Mutating an antibody Fv against a helix-turn-helix protein

The target was a helix-turn-helix domain containing protein, or possibly a single domain of one. The site spanned two helices, neighbouring strands and adjoining loops.

Target sequence: MKTQTSQNERILRHLRTAGSITWVEASDSYGVRSLTRRIRDLRDLGHQIIAETKAHKVTGQRYVRYHLVESPAQRAAA

Starting Fv: VH: EVQLVQSGAEVKKPGESLKISCKGSGYTFTRHAIGWVRQMPGKGLEWMGVILPKPGLTRYSPSFQGQVTISADKSISTAYLQWSSLKASDTAMYYCARIGGFLNLGGRGEIEDVWGKGTTVTVSS VL: QSVLTQPPSASGTPGQRVTISCSGSSSNIGGRAVYWYQQLPGTAPKLFIYRNNERASGVPDRFSGSKSGTSASLAISGLRSEDEADYYCAAIERDSDLTVFGTGTKVTVL

Co-folded model of the target and the binder:
């Protein structure tokens, strides 16, 4: 299994479907341990992604939620 | 057909407020970000900022932070750009745009931007 | 503060090749994908090139893009009168995560 490329594909698919992702969601849903690196790879490919820094309501620990800004791609018409 | 329909041209005086609109149709509004671009007469394009209607997140380019407000009303699929106090230097064409994404990683995408036709704002004393 | 620098104009006769440069920095072009937009007079911009060298849907193959270091280039081979327009490069600026545009190049077909 190609770990880096297949992880990038899973994260992009999640972003297209859900609009955003956190490292916990990436770890729990896809076994991705390096979300920051995956987001960098997607940005290098040209995907527009905004980072939102948040604080956990209970622990106060800061975390980042990444939001896909671009529209989901669709097949261009005729 | 995916379309962004912008509100009509505006002629204003300095100090007046203004809110212009960009209505999306032919797609699920809440699943797509809307950006705003300024083009002053005879000048180039300037990215102003973006809104994600769900969850309501905005981001402004540094030179526009604090100068305008970007907002959206999901119930009518409309994004807004507004000024609390217009200046003559706000005279420009304003476009809204829905930035197309890639179909897949590294491959040829069916990427398609959608742009409004623009709203001309003239601010003169 | 980030601005991608383009020559203000370029020109050619029908059939010639015209090249437009775009100069940026390590925080934009150097690390991120480059886009090119065409703006015909009186119209909204249209995406022509994405991911440095990929053509958007419906864009003729005489348009090509390239990137080297912190600079990018758009080439128009076989120049036609309908190519007379303003052309803007763009890239995502690392510090803002938002797009910055180039200064624009007016292409004139002589």
């Amino acid at each position: 299994m190609k770990t880096q490329t297949s992880q990038n594909e899973r994260i992009l698919r999640h972003l297209r479907t859900a609009g955003s992702i956190t490292w916990v969601e990436a770890s729990d849903s896809y076994g991705v341990r390096s979300l920051t690196r995956r987001i960098r790879d997607l940005r290098d490919l040209g995907h527009q992604i905004i980072a939102e820094t948040k604080a956990h309501k209970v622990t106060g620990q800061r975390y980042v939620r990444y939001h896909l800004v671009e529209s989901p791609a669709q097949r261009a018409a005729a | 057909e995916v379309q962004l329909v912008q509100s009509g041209a505006e002629v204003k005086k300095p100090g007046e407020s203004l809110k212009i609109s960009c209505k999306g149709s032919g797609y699920t509004f809440t699943r797509h970000a809307i950006g705003w671009v300024r083009q002053m007469p005879g000048k180039g394009l300037e990215w102003m900022g973006v809104i994600l209607p769900k969850p309501g997140l905005t981001r402004y380019s540094p030179s526009f932070q604090g100068q305008v407000t970007i907002s959206a009303d999901k119930s009518i699929s409309t994004a807004y750009l507004q000024w609390s106090s217009l200046k003559a230097s706000d005279t420009a064409m304003y476009y809204c745009a829905r930035i197309g994404g890639f179909l897949n990683l590294g491959g040829r995408g069916e990427i398609e931007d959608v742009w409004g036709k623009g709203t001309t704002v003239t601010v003169s004393s | 503060q980030s601005v991608l620098t383009q020559p203000p104009s370029a020109s050619g006769t029908p059939g010639q090749r015209v090249t437009i440069s775009c100069s940026g920095s390590s925080s934009n072009i150097g690390g991120r994908a480059v886009y090119w937009y065409q703006q015909l007079p009186g119209t909204a911009p249209k995406l022509f090139i994405y991911r440095n060298n990929e053509r958007a849907s419906g864009v003729p193959d005489r348009f090509s893009g390239s990137k080297s270091g912190t600079s990018a280039s758009l080439a128009i081979s076989g120049l036609r009168s309908e190519d007379e327009a303003d052309y803007y490069c763009a890239a995502i600026e690392r510090d803002s995560d938002l797009t910055v545009f180039g200064t624009g190049t007016k292409v004139t077909v002589l």

The prefixes H: and L: mark the antibody's heavy and light chains, and unprefixed residues belong to the target. Numbering is sequential along each chain. All structures and outcomes here are predictions from a structural model, plausible but never measured. Each step was made from, and compared with, the best design so far.

Step 1. With H:G100P/L:R32N/L:L98Y, the binder was predicted to grip the target far worse. H:Gly100 in CDR-H3 had grazed Glu70 and Ser71, L:Arg32 in CDR-L1 had rested against the like-charged Arg43, and L:Leu98 in CDR-L3 had brushed Gln48 and Ile50. The variant could not be placed reliably. Proline may have strained CDR-H3, but no single mutation could be blamed.

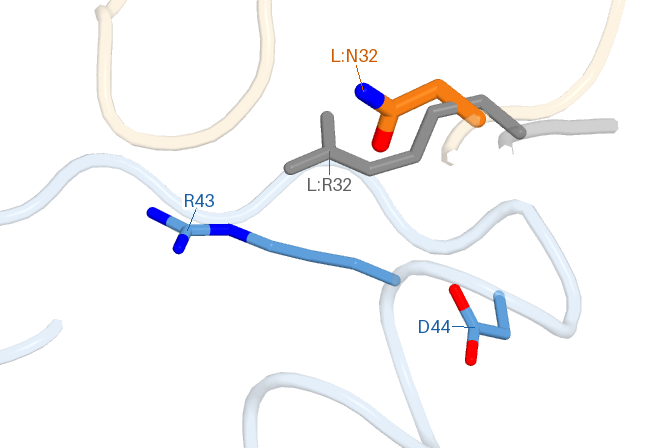
L:R32N beside Arg43 and Asp44, with the old side chain gray, the new one orange and target residues blue. The close-ups each come from a single predicted structure, whose polar contacts are dashed; the discussion ignores those that don't recur across predictions.

Step 2. In the computational screen, L:D97S was predicted to weaken binding greatly. L:Asp97 in CDR-L3 had formed a salt bridge with Arg43, and with serine no dependable binding arrangement emerged. A neutral hydroxyl cannot replace a carboxylate's charge, so this pairing was probably an anchor.

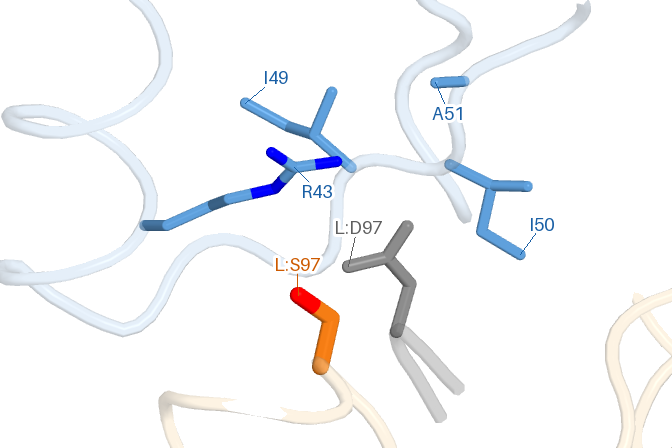
L:D97S with Arg43, Ile49, Ile50 and Ala51.

Step 3. Variant H:E110Y behaved in the model as a compromised binder. H:Glu110 in CDR-H3 had lain against Arg75 and Ala76, near the end of the target chain. The tyrosine variant's position was uncertain, leaving unclear why this design suffered from exchanging an acid for an aromatic ring.

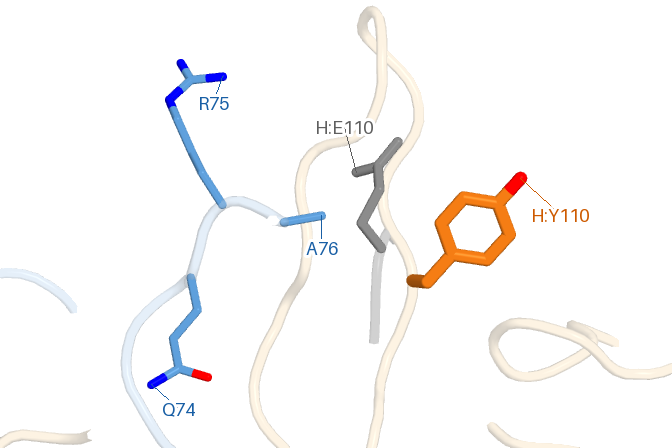
H:E110Y with Gln74, Arg75 and Ala76.

Step 4. Under L:T99S, the predicted interface became neither stronger nor weaker. Threonine and serine at this CDR-L3 position both only skimmed Gln48, so the lost methyl group apparently did little. The mutation was not kept.

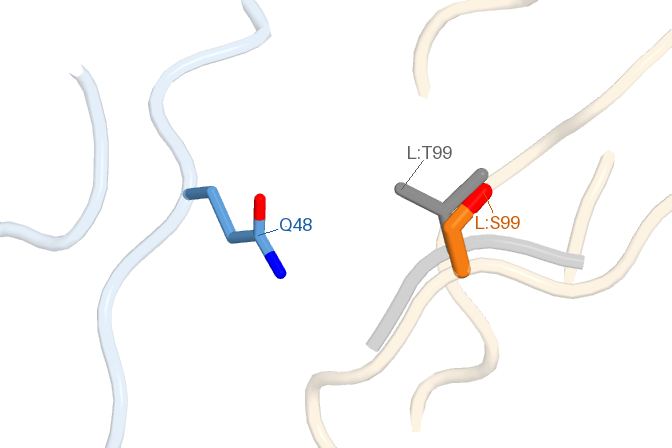
L:T99S beside Gln48.

Step 5. Next came H:A33V/L:A33L, which was predicted to hurt binding severely. H:Ala33 in CDR-H1 had sat against Val69, and L:Ala33 in CDR-L1 just reached Gly46. The model found no convincing complex for the variant. Either branched side chain may have been too large for a space that suited a methyl group.

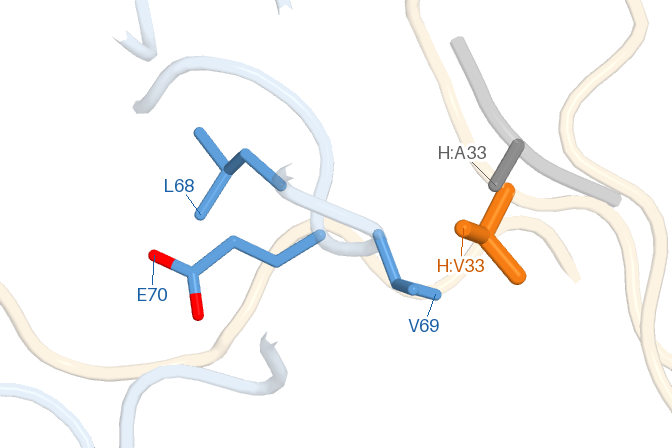
H:A33V, laid onto the earlier design's pose, with Leu68, Val69 and Glu70.

Step 6. With H:K54R, the modelled binder gripped the target better. Neither lysine nor arginine at this CDR-H2 position touched the target consistently, so the contacts did not explain the gain. The mutation was carried forward.

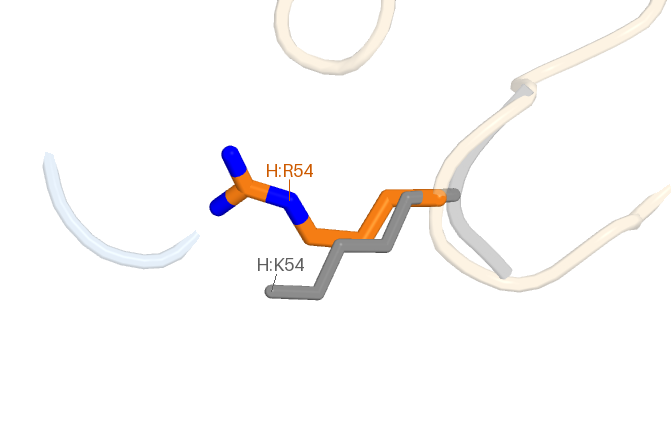
H:K54R, with no target residue near enough to be drawn.

Step 7. H:L103Y/H:G109L/L:G31F was predicted to weaken binding sharply. H:Leu103 in CDR-H3 had hydrogen-bonded through its backbone to Arg16 and lain along Ala73 to Ala76. H:Gly109 had no lasting contact, and L:Gly31 in CDR-L1 grazed Asp44. The variant had no trustworthy placement. Added bulk or lost glycine flexibility could have been responsible.

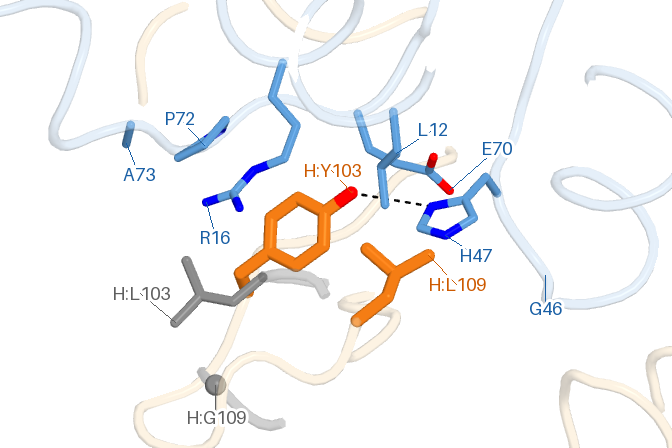
H:L103Y and H:G109L with Leu12, Arg16, Gly46, His47, Glu70, Pro72 and Ala73.

Step 8. Variant L:R51L was modelled as a poorer binder. Arginine in CDR-L2 had lightly touched Leu45, and leucine lightly touched Leu45 and Gly46. However, the antibody shifted. L:Asp97 gained a backbone hydrogen bond to Gln48, while H:Ile99 lost its bonds to Ser71 and H:Phe102 its bond to Arg16. The long, charged arginine seemingly helped to set the antibody's orientation.

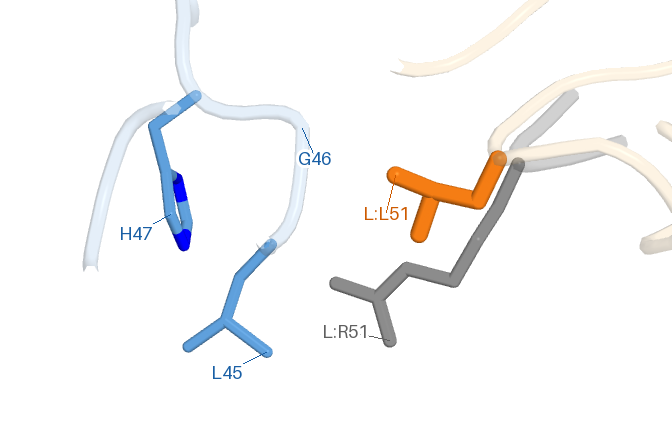
L:R51L with Leu45, Gly46 and His47.

Step 9. Under H:I99P/H:L105Y, both in CDR-H3, the computed interface became stronger. H:Leu105 had packed against Asn8, Glu9 and Leu12. Tyrosine gave up Leu12, but reached Thr5, Leu42 and Leu45 and hydrogen-bonded to Asn8. H:Pro99 kept the backbone-to-backbone bond with Ser71, though it lost isoleucine's other Ser71 bond and its Glu70 contact. Broader packing or a stiffer loop might have helped, and both mutations were kept.

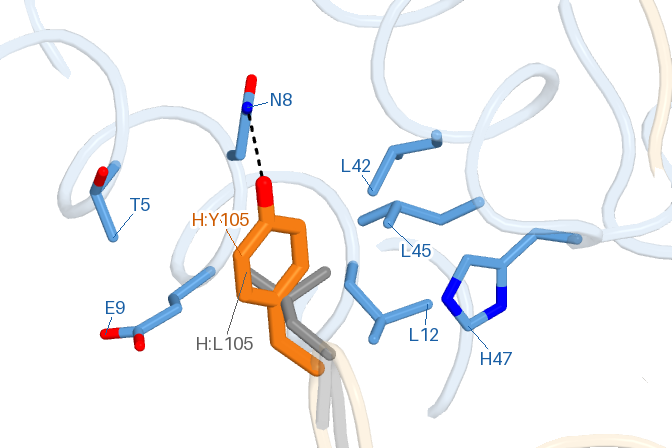
H:L105Y with Thr5, Asn8, Glu9, Leu12, Leu42, Leu45 and His47.

Step 10. H:N104P/H:E112Y, also in CDR-H3, hurt predicted binding. Proline settled against Leu12, which asparagine had only brushed along with Arg16. H:Tyr112 gave up glutamate's packing on Ala73 and just reached Gln74. New backbone bonds formed to Ser71 and Gln74, but H:Leu103 lost its bond to Arg16. The loop's rearrangement may have cost more than it gained.

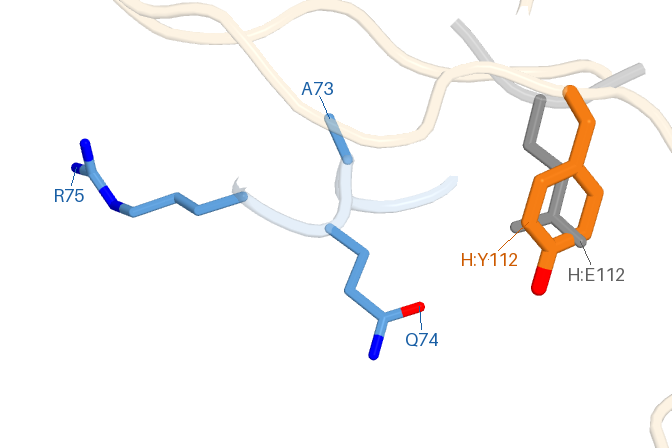
H:E112Y with Ala73, Gln74 and Arg75.

Step 11. With H:Y27D/H:Y105W, the binder was expected to grip the target worse. Tryptophan kept tyrosine's packing partners, added Leu12 and hydrogen-bonded to Glu9 instead of Asn8. Other CDR-H3 residues lost packing on Ser71, Pro72 and Ala73. The larger ring may have nudged the loop, although H:Y27D, making no steady contact before or after, could have acted indirectly through CDR-H1.

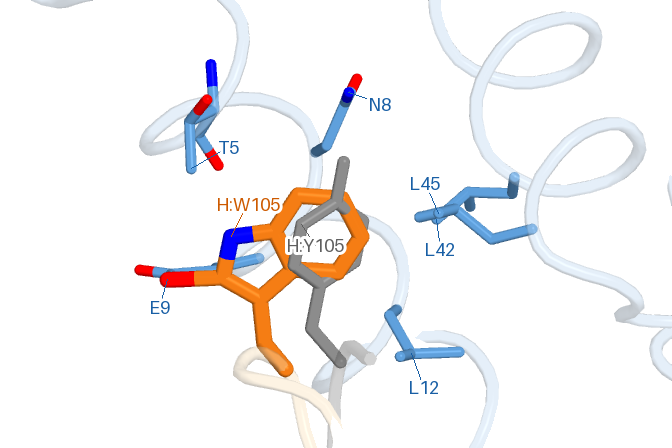
H:Y105W with Thr5, Asn8, Glu9, Leu12, Leu42 and Leu45.

Step 12. The screen predicted that H:Y105T would weaken binding. Threonine held none of tyrosine's contacts with the two helices. The antibody moved, and H:Pro99 and H:Gly101 lost their backbone bonds to Ser71. This position evidently needed a side chain long enough to reach between the helices, which probably steadied the rest of CDR-H3.

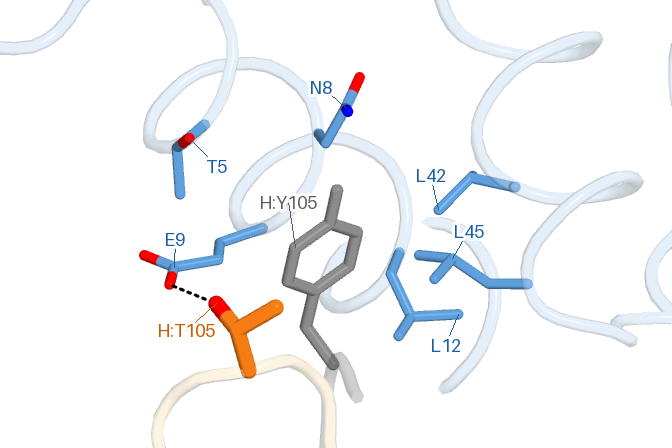
H:Y105T with Thr5, Asn8, Glu9, Leu12, Leu42 and Leu45.

Step 13. Variant H:R59W behaved computationally as a badly compromised binder. H:Arg59 in CDR-H2 had lain over Ile50 and hydrogen-bonded to the backbone of Ala51. With tryptophan, the model could not settle on a complex. A broad, rigid ring probably fitted this strand less well than a slender, flexible arginine.

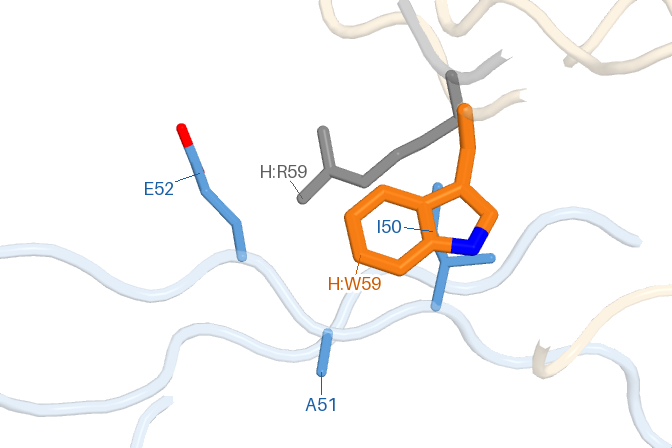
H:R59W with Ile50, Ala51 and Glu52.

Step 14. Under H:P53L, the predicted interface grew stronger. Neither residue at this CDR-H2 position made lasting contact, but the neighbouring H:Arg54 gained a hydrogen bond to the backbone of Thr17. Removing proline's constraint may have let the loop bring that arginine within reach. The mutation was retained.

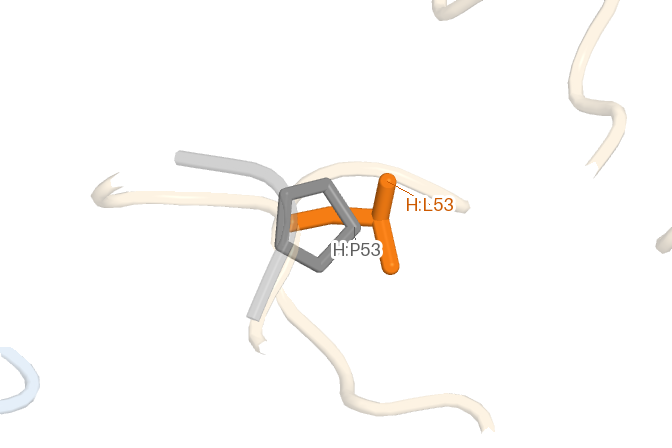
H:P53L, with no target residue near enough to be drawn.

Step 15. H:N104D left predicted binding essentially unchanged. Asparagine had skimmed Leu12 and Arg16, and aspartate skimmed Arg16 and His47 without forming a salt bridge. The backbone-to-backbone bond with Ser71 passed from H:Pro99 to H:Gly100. The added charge brought no evident benefit and was not kept.

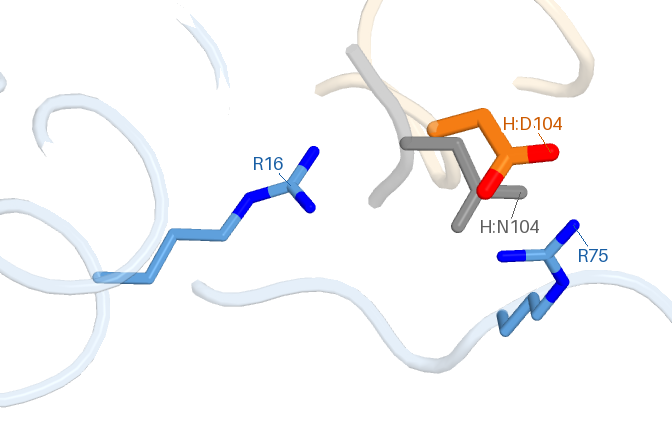
H:N104D with Arg16 and Arg75.

Step 16. With H:Y105L/H:E110Y/L:I92V, the modelled binder gripped the target better. The restored leucine packed against Asn8, Glu9, Leu12 and Leu45, without tyrosine's hydrogen bond. H:Tyr110 lost glutamate's faint contacts with the target's tail, and L:Val92 in CDR-L3 met Gln48 as isoleucine had. Elsewhere, H:His32 regained Pro72 and the backbone bonds to Ser71 rearranged. The contacts singled out no cause, but tyrosine was evidently dispensable at H:105, and H:E110Y, unfavorable in step 3, was tolerated here. All three were carried forward.

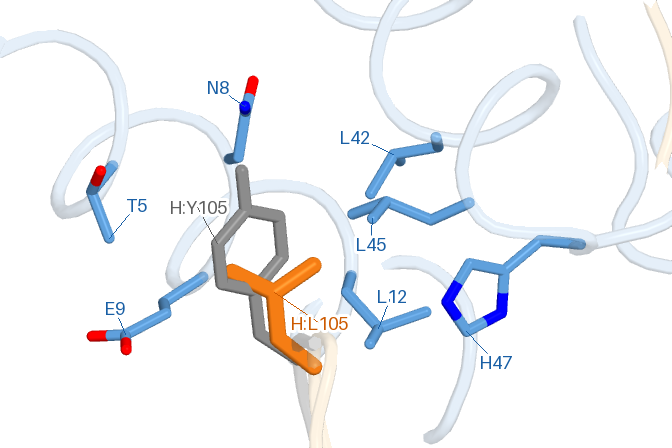
H:Y105L with Thr5, Asn8, Glu9, Leu12, Leu42, Leu45 and His47.

Step 17. H:L52P/L:G31D was predicted to weaken binding drastically. H:Leu52 in CDR-H2 had packed against His67 and Val69, while L:Gly31 grazed Arg43 and Asp44. No reliable complex was obtained. Proline may have removed hydrophobic packing, or the new aspartate may have been repelled by Asp44.

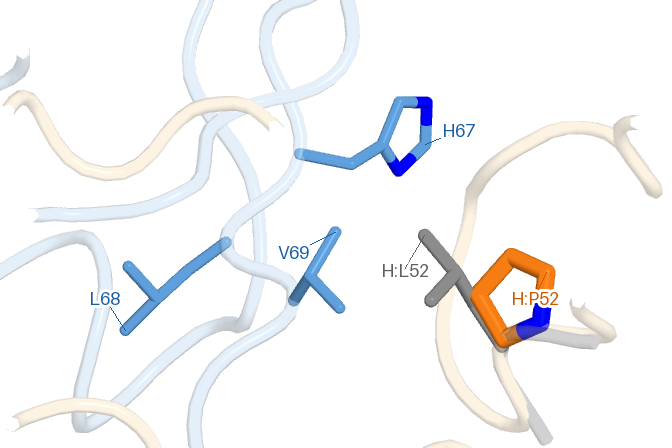
H:L52P, laid onto the earlier design's pose, with His67, Leu68 and Val69.

The best design overall came from step 16. It carried H:P53L/H:K54R/H:I99P/H:E110Y/L:I92V, had a confidently modelled interface and was predicted to bind far better than the starting Fv.

Final Fv: VH: EVQLVQSGAEVKKPGESLKISCKGSGYTFTRHAIGWVRQMPGKGLEWMGVILLRPGLTRYSPSFQGQVTISADKSISTAYLQWSSLKASDTAMYYCARPGGFLNLGGRGYIEDVWGKGTTVTVSS VL: QSVLTQPPSASGTPGQRVTISCSGSSSNIGGRAVYWYQQLPGTAPKLFIYRNNERASGVPDRFSGSKSGTSASLAISGLRSEDEADYYCAAVERDSDLTVFGTGTKVTVL

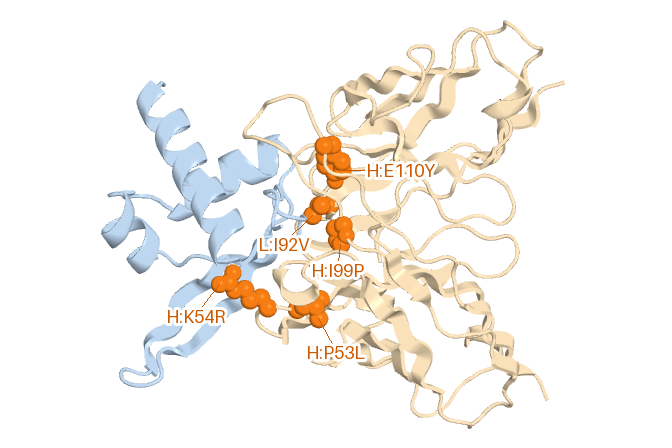
The whole final complex, with the target pale blue, the binder pale orange and side chains that differ from the start as orange spheres.

Against this target, the predictions favored a CDR-H3 that made backbone hydrogen bonds to Ser71 and Arg16, laid H:Phe102 over Gly46 and His47, and placed a sizeable hydrophobic side chain, leucine or tyrosine, at H:105 between the helices. They favored an acid at L:97 opposite Arg43, and arginines at H:59 over Ile50, at L:51 near Leu45 and at H:54. The last reached the backbone of Thr17 and Ala18 in the final design, where leucine had replaced proline beside it. H:Leu52 and H:Leu57 supplied nonpolar packing around His67.

The predictions disfavored serine at L:97, threonine at H:105, tryptophan at H:59 and leucine at L:51. Larger residues at H:33, L:33 and L:31, and proline at H:52, H:100 or H:104, also appeared in poorer designs, but only in combinations, so each remained a suspect rather than an established cause.